Biochemist: The target is a ribosome-associated protein from Cyanobacteriota.

Target sequence: MKVPPEITYRGVDKTDAIEALVNEKIAKLERFCNYVSSCNVAIEKIHDRPKTGSPYRVRIDVTVPPSHEFVAENSSSEGKQYEPLNAAIRDAFEDAITQVRKLTERQQQSDKAKSH

Starting minibinder: SELLEKLAAETEANLDRFNRAMEEAKKSPKGRKDILDVIPIPLKLLKFLVNHDDKAFEKELKKLRKQDNSELMKAMLDAGEAMNKEDKEARAQQ

Folding the sequences together gives this model.
């Protein structure tokens, strides 16, 4: 990837374990989906949010050339799991992967409509 | 390790082959249609790879290989398989 990924933390201590987990997931995304040009991750502890979900917000900013940019985010109500930060990270990456897939499905549907 | 280095080299070779096939496919209407079919498949396999779900990855890969695949899709599946093998070995050595 041309742009090194960046991981930022707000209200969450950076640890070697979390850095390794997030970098592993970014590396797999970048190597396998070479059309993803950037992937940046922001990890935040939520202090003023209603207690209806995870105590963490993980945002992933993804760029897919030529002009698609989107934000993925954990949306699961898994706040009481054994490892809630790991779960939030997993959920955010699953959302990122789902959004890229939906983008390609919309392109396919548009192409089929044009070809009739 | 020597095994992991071999698997990493195989992954890079398969990714290079896939990337060249993608560039060639962009040059024709048929190839561009094949690209649209390929793009969602890496993402499904990637979900399993990222979450270390080896059984689901291998099951989905077998399912996809049974379909009537374009040469571009075959190259993508080969790259995915190589990456999964490398990832499994890397995890085993931790």
């Amino acid at each position: 990837m041309k742009v090194p990924p960046e991981i930022t933390y707000r209200g969450v201590d950076k640890t070697d374990a979390i850095e390794a987990l997030v970098n592993e997931k970014i590396a797999k995304l970048e190597r396998f989906c070479n059309y993803v040009s950037s992937c940046n991750v922001a990890i935040e502890k939520i202090h003023d949010r209603p207690k209806t979900g995870s105590p963490y917000r993980v945002r992933i900013d993804v760029t897919v050339p030529p002009s698609h940019e989107f934000v993925a985010e954990n949306s699961s109500s898994e706040g009481k799991q054994y490892e809630p930060l790991n779960a939030a990270i997993r959920d955010a990456f699953e959302d990122a992967i789902t959004q890229v897939r939906k983008l390609t499905e919309r392109q396919q549907q548009s192409d089929k409509a044009k070809s009739h | 390790s020597e095994l992991l280095e071999k698997l990493a080299a195989e992954t890079e070779a398969n990714l290079d082959r896939f990337n060249r096939a993608m560039e060639e496919a962009k040059k024709s209407p048929k190839g561009r249609k094949d690209i649209l079919d390929v793009i969602p498949i890496p993402l499904k396999l990637l979900k399993f790879l990222v979450n270390h779900d080896d059984k689901a990855f291998e099951k989905e890969l077998k399912k996809l290989r049974k379909q009537d695949n374009s040469e571009l899709m075959k190259a993508m599946l080969d790259a995915g398989e190589a990456m999964n093998k490398e990832d499994k070995e890397a995890r085993a050595q931790q």

Structural biologist: All structures and binding effects here are computed, not measured.

Biochemist: The first trial makes the replacements Leu36Phe and Asp37Asn in the binder's second helix. What happens?

Structural biologist: It ranks worse. Leu36 lies against target Asp111, and its backbone and Asp37 both hydrogen-bond to target Gln108. The variant has no reliable predicted placement, so its own contacts are unknown.

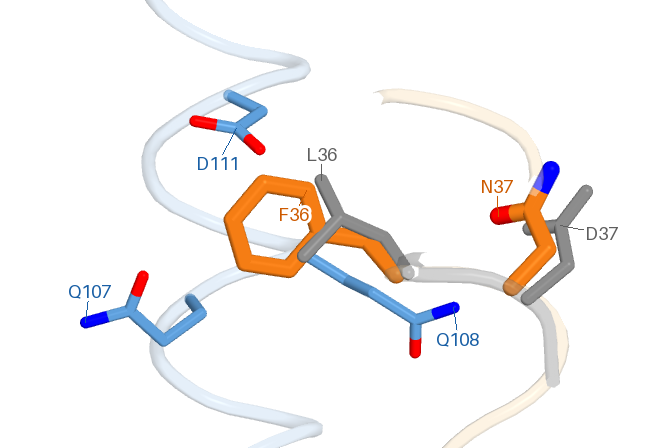
Leu36Phe and Asp37Asn near target Gln108 and Asp111, with old side chains gray, new ones orange and target residues blue. Here and below, any dashes link polar atoms that lie close in one sampled model; the text follows the consensus of the predictions, so the two can differ.

Biochemist: What about Asn19Arg in the first helix and Met83Phe in the fourth?

Structural biologist: That is a predicted loss, with no clear binding mode. Asn19 hydrogen-bonds to target Asn34, while Met83 rests on target Lys28, Arg31 and Phe32. Either larger side chain might fit poorly.

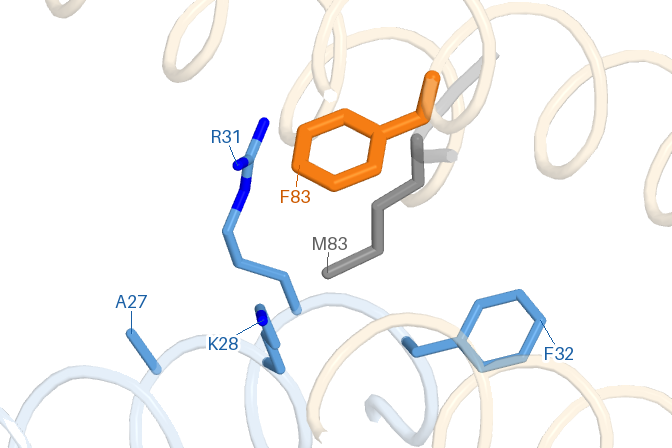
Met83Phe beside target Lys28, Arg31 and Phe32.

Biochemist: And Leu15Val, Asn19Asp, Leu43Ala and Leu45Asp together?

Structural biologist: They are expected to hurt, and docking becomes uncertain. Leu15 covers target Arg31, Leu45 covers target Phe32, and Leu43 nestles among target Cys33, Ile97, Val100 and Arg101. Shrinking or charging these leucines probably sacrifices hydrophobic contact.

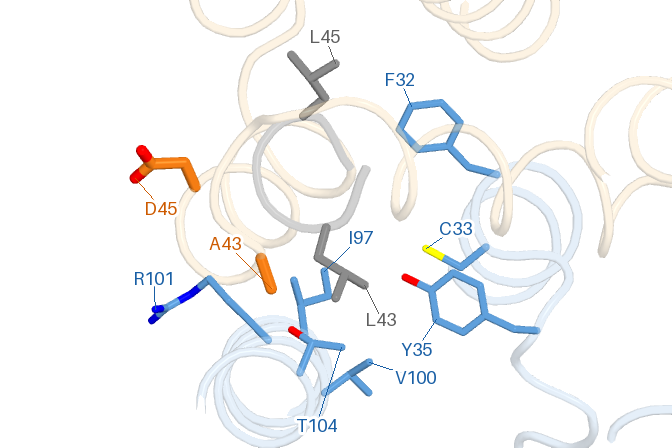
Leu43Ala and Leu45Asp near target Phe32, Ile97 and Val100.

Biochemist: Next come Glu12Lys, Leu15Gln, Ile39Gln and Leu46Ala.

Structural biologist: The set ranks worse, without a dependable pose. Lysine puts a positive charge where Glu12 forms a salt bridge with target Arg31. Alanine also cannot fill Leu46's place among target Lys28, Leu29, Phe32 and Ile97. Either could contribute.

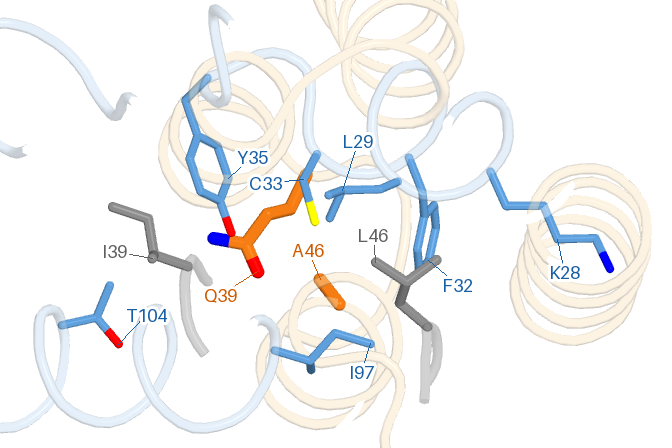
Leu46Ala and Ile39Gln near target Leu29, Phe32 and Tyr35.

Biochemist: How do Glu12Arg, Leu36Met, Pro40Ala and Leu49Val fare?

Structural biologist: They are predicted to be harmful, leaving the binder's position unresolved. Pro40 normally touches target Thr104, and Leu49 target Lys28. Repulsion between the new Arg12 and target Arg31 is plausible, though not isolated.

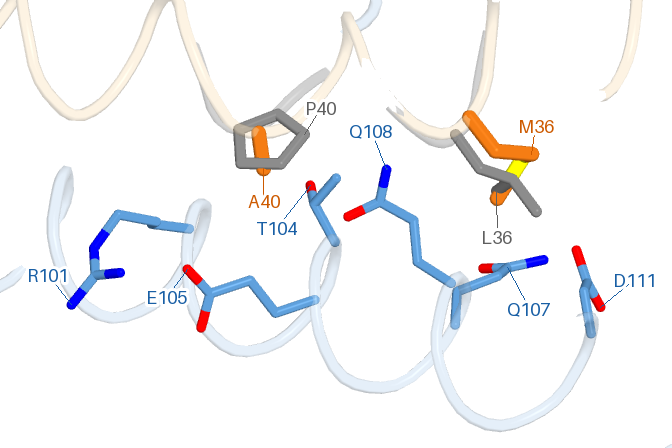
Leu36Met and Pro40Ala near target Thr104, Gln108 and Asp111.

Biochemist: What about Thr11Ala, Lys33Arg, Leu36Ala and Ile39Arg?

Structural biologist: This ranks better and becomes the baseline. Binder position 11 still only grazes target Arg31, and position 33 has no lasting contact. Ala36 gives up leucine's hold on target Asp111 and just brushes Gln108. Arg39 keeps target Thr104 but loses isoleucine's contacts with Tyr35. These thinner contacts do not explain the gain.

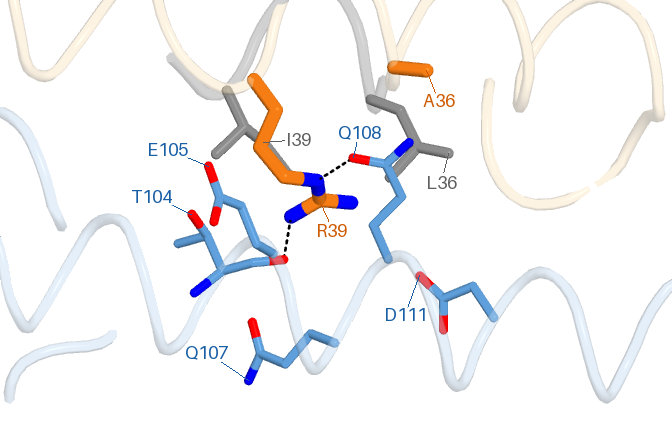
Ile39Arg and Leu36Ala near target Thr104, Gln108 and Asp111.

Biochemist: From there, what do Ala36Arg, Arg39Ile, Ile41Ala and Asn51Asp do?

Structural biologist: They bring a large predicted loss, and no trustworthy pose. Asn51 lies against target Arg90 and hydrogen-bonds to Glu94, which aspartate could repel. Undoing Arg39 or enlarging Ala36 may matter too.

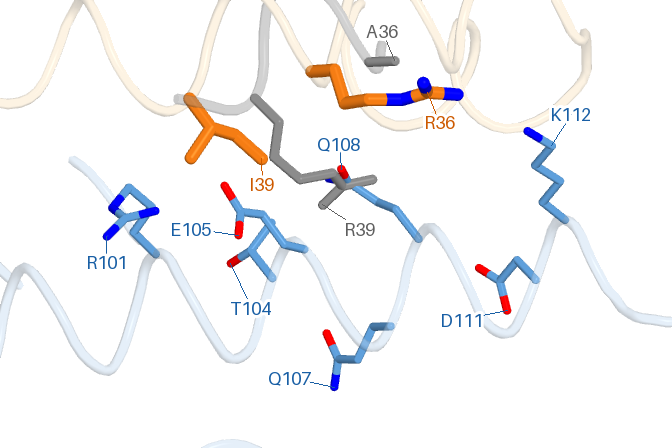
Arg39Ile and Ala36Arg near target Thr104 and Gln108.

Biochemist: And the aromatic pair Glu12Trp and Arg39Tyr?

Structural biologist: It ranks far worse, with the complex poorly defined. Tryptophan cannot make Glu12's salt bridge to target Arg31, and tyrosine puts a rigid ring where flexible arginine meets target Thr104.

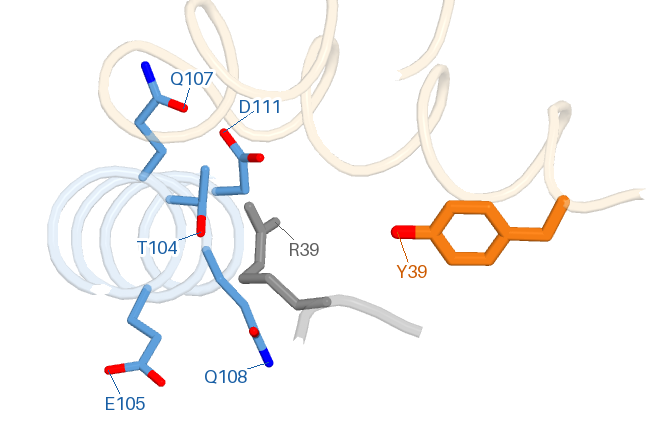
Arg39Tyr near target Thr104, Gln107 and Gln108.

Biochemist: Then Glu12Asp with Ile41Ala?

Structural biologist: They are predicted to be helpful, and both join the baseline. The shorter Asp12 retains the salt bridge to target Arg31, while position 41 has no stable target contact before or after. Elsewhere, binder Asp37 gains a hydrogen bond to target Gln108, and Pro40 settles on target Thr104. The second helix may sit differently, but neither replacement can be credited alone.

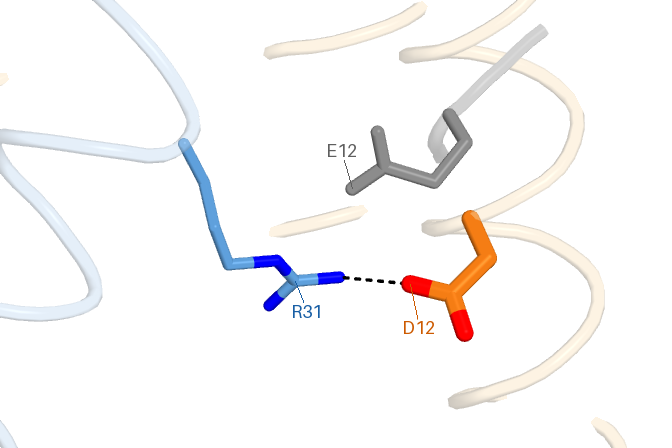
Glu12Asp beside target Arg31.

Biochemist: What follows from Asp12Trp, Leu43Tyr, Asn51Phe and His52Tyr?

Structural biologist: A large predicted loss, with no convincing placement. The replacements remove Asp12's acid, Asn51's amide and the imidazole of His52, a loop residue that hydrogen-bonds to target Glu24 and Lys28. Tyrosine may also crowd Leu43's hydrophobic site.

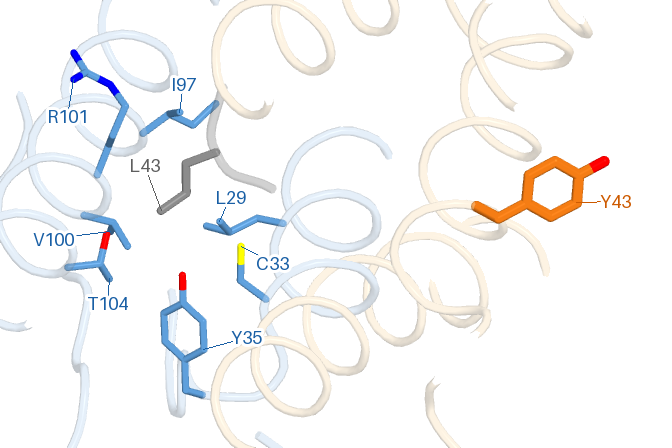
Leu43Tyr among target Cys33, Ile97, Val100 and Arg101.

Biochemist: How about Ala8Glu and Arg39Lys?

Structural biologist: The pair ranks worse. Glu8, like alanine, only skims target Arg31. In this baseline, Arg39 touches target Tyr35 and Thr104, with a backbone hydrogen bond to Tyr35 and another bond to Gln107. Lysine keeps only Thr104, suggesting that positive charge alone cannot substitute for arginine's reach and bonding.

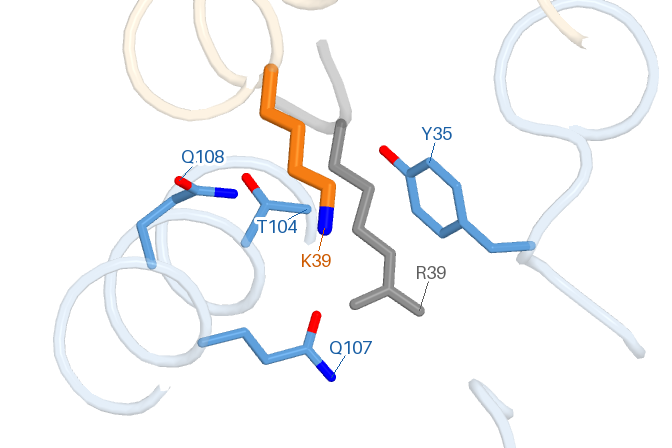
Arg39Lys near target Tyr35, Thr104 and Gln107.

Biochemist: And Ala21Glu with Pro42Gln?

Structural biologist: That ranks far better and is carried forward. Binder position 21 makes no persistent target contact either way. Pro42 simply rests on target Phe32. Glutamine keeps that contact, adds target Cys33, and hydrogen-bonds to Tyr35 and the Phe32 backbone. Meanwhile, binder Asp37 loses target Gln108, and Pro40 loses Thr104 and Glu105. Glutamine's amide, well suited to this helix-to-loop junction of the target, is the likelier cause, although it is not tested alone.

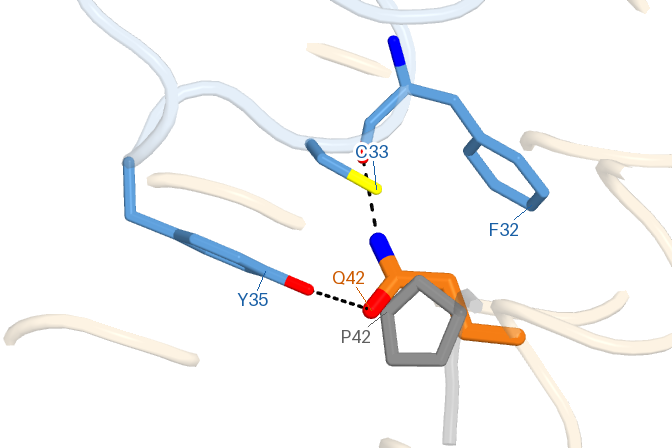
Pro42Gln beside target Phe32, Cys33 and Tyr35.

Biochemist: On that baseline, what do Leu43Trp and Val50Glu do?

Structural biologist: They are expected to hurt badly. Trp43 keeps leucine's contacts with target Ile97, Val100 and Arg101 and adds Cys33. Glu50, like valine, meets target Lys25 and Lys28, but forms no salt bridge. Binder Gln42 loses target Cys33, and Ala36 loses Gln108. Perhaps the bulky indole displaces its neighbors, though the contacts change little for such a loss.

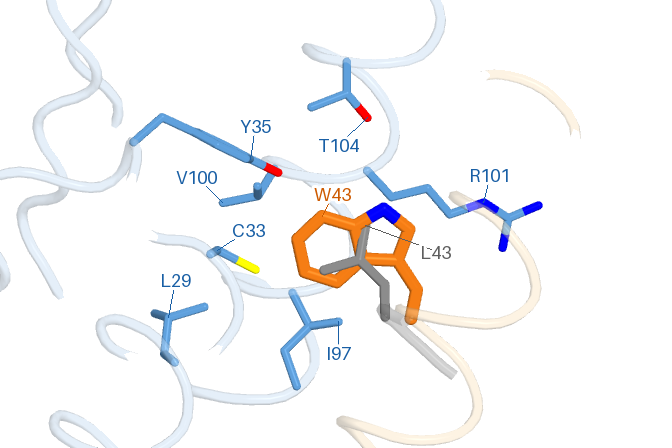
Leu43Trp among target Cys33, Ile97, Val100 and Arg101.

Biochemist: Next are Ala11Gly, Leu43Phe, Leu46Trp and Asn51Ser.

Structural biologist: These rank far worse, and the docking is unreliable. Both leucines press on target Ile97, where two aromatic rings may not fit. Glycine can also destabilize a helix, and serine may fall short of target Glu94.

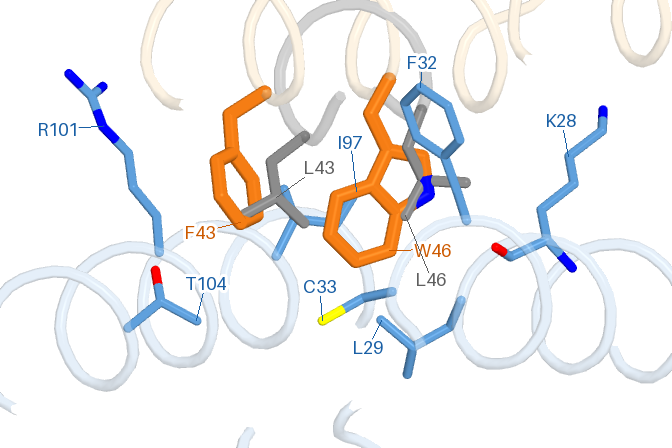
Leu46Trp and Leu43Phe near target Leu29, Phe32 and Ile97.

Biochemist: What about Leu15Tyr and Val50Gln?

Structural biologist: The predicted loss is large, with no settled pose. Leu15 lies against target Arg31 and Phe32, where tyrosine may be too big. Glutamine replaces the compact nonpolar group that Val50 lays against target Lys25 and Lys28.

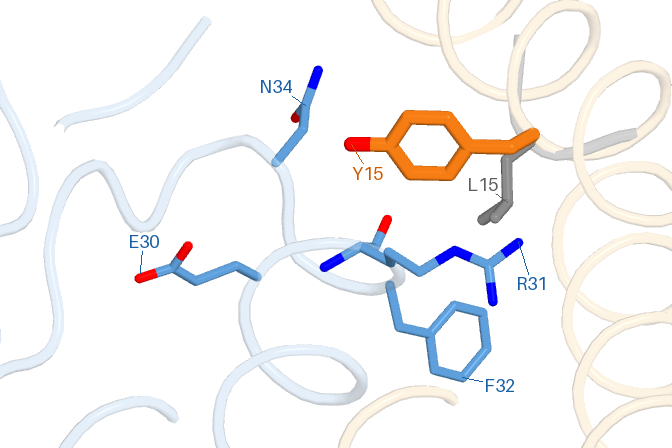
Leu15Tyr beside target Arg31 and Phe32.

Biochemist: And Asp12Tyr, Ala36Asn, Val50Glu and Met83Ser?

Structural biologist: They are predicted to be very harmful, and the binding mode is unclear. Tyrosine removes the charge paired with target Arg31, and serine takes away methionine's cover over target Arg31 and Phe32. Val50 also turns polar again, so several causes are possible.

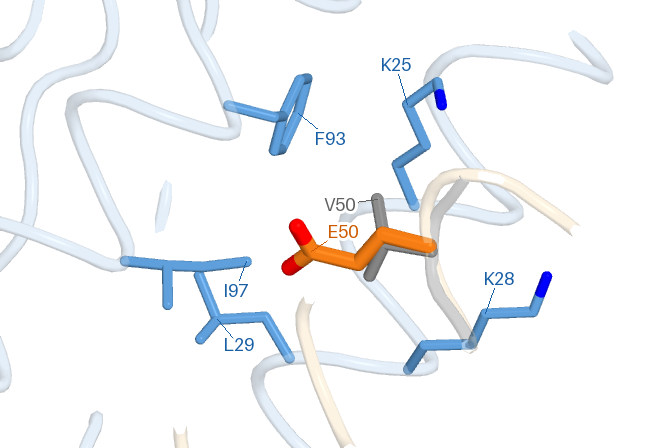
Val50Glu near target Lys25, Lys28 and Leu29.

Biochemist: How does Phe18Glu fare with Val50Gln?

Structural biologist: It ranks far worse. Phe18 only brushes target Phe32, whereas Glu18 forms a salt bridge with target Arg31. However, Gln50 leaves target Lys25 and Lys28 for Phe32. Binder Asn51 loses its contact with target Arg90, while His52's hydrogen bond to target Lys28 and Asp87's packing against it disappear. The binder apparently shifts, and the new salt bridge does not compensate.

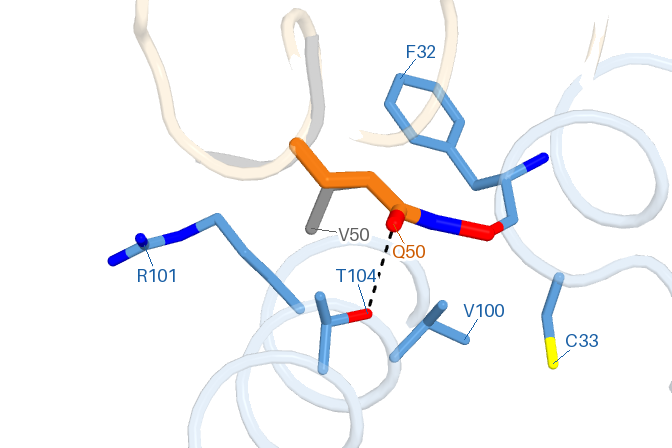
Val50Gln with target Phe32, Cys33 and Val100.

Biochemist: What of Asn19Phe and Ala79Gly?

Structural biologist: They are expected to hurt greatly, leaving no credible placement. Phenylalanine's ring cannot reproduce Asn19's hydrogen bond to target Asn34. Ala79 hardly reaches target Phe32, but glycine could loosen the binder's fourth helix.

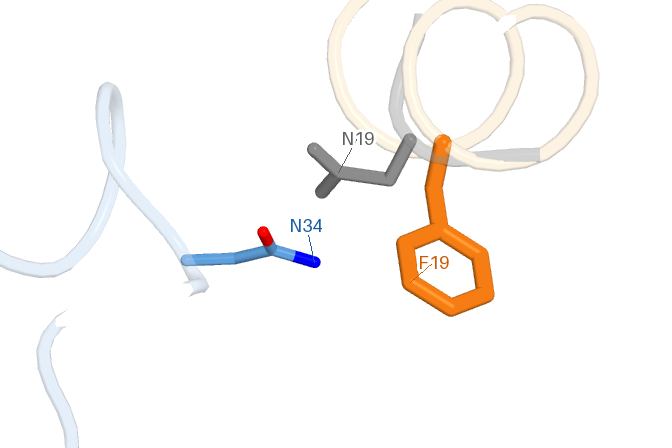
Asn19Phe beside target Asn34.

Biochemist: And Asn51Trp with Glu86Trp?

Structural biologist: That is a large predicted loss. Trp51 lies against target Arg90 and Glu94 but lacks asparagine's hydrogen bond to Glu94. Trp86 gives up the salt bridge to target Arg31 and finds no lasting partner. Binder Met83 also loses target Arg31, while Leu49 gains target Phe32. The added bulk seems a poor exchange for matched polar pairs.

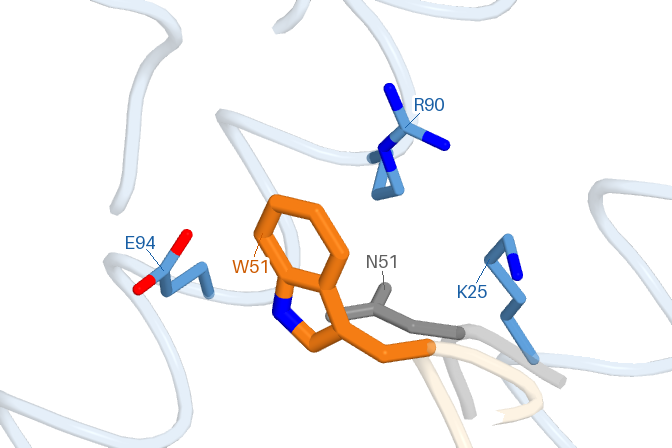
Asn51Trp near target Lys25, Arg90 and Glu94.

Biochemist: Which design is best overall?

Structural biologist: The one carrying Thr11Ala, Glu12Asp, Ala21Glu, Lys33Arg, Leu36Ala, Ile39Arg, Ile41Ala and Pro42Gln. It ranks far better than the start, with a confidently predicted interface.

Final sequence: SELLEKLAAEADANLDRFNREMEEAKKSPKGRRDIADVRPAQLKLLKFLVNHDDKAFEKELKKLRKQDNSELMKAMLDAGEAMNKEDKEARAQQ

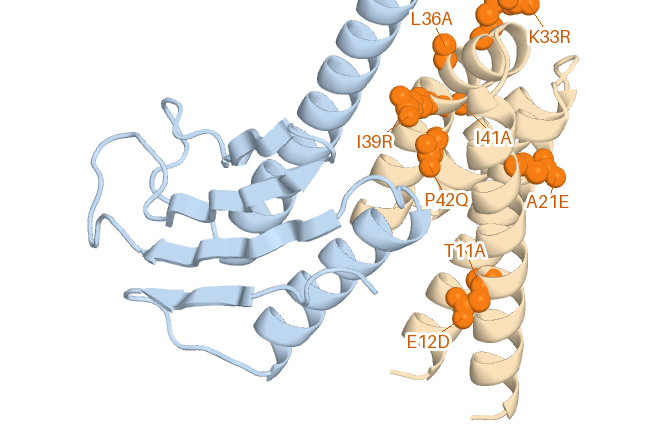
The final complex, with the target pale blue, the binder pale orange and side chains that differ from the start as orange spheres.

Biochemist: So what does this target want from a binder?

Structural biologist: The predictions favor a mostly aliphatic center with matched polar partners around it, though grouped replacements make each position's role an inference. Binder Leu43 and Leu46 cover the target patch formed by Leu29, Phe32, Ile97 and Val100. Leu15, Met76 and Met83 surround target Phe32, while Leu49 and Val50 lie along target Lys28, with Val50 also reaching Lys25.

Around that center, they favor acids at binder positions 12 and 86 for target Arg31, and Asp87 for target Lys28. Gln42 bonds to target Tyr35 and the Phe32 backbone, Asn19 to target Asn34, Asn51 to target Glu94, and His52 to target Glu24 and Lys28. Small Ala36 and long Arg39 suit the edge by target Gln108 and Thr104.

They disfavor losing the acid at binder position 12, shrinking or enlarging the central leucines, making Val50 polar, and trading hydrogen-bonding or charged side chains for aromatic bulk.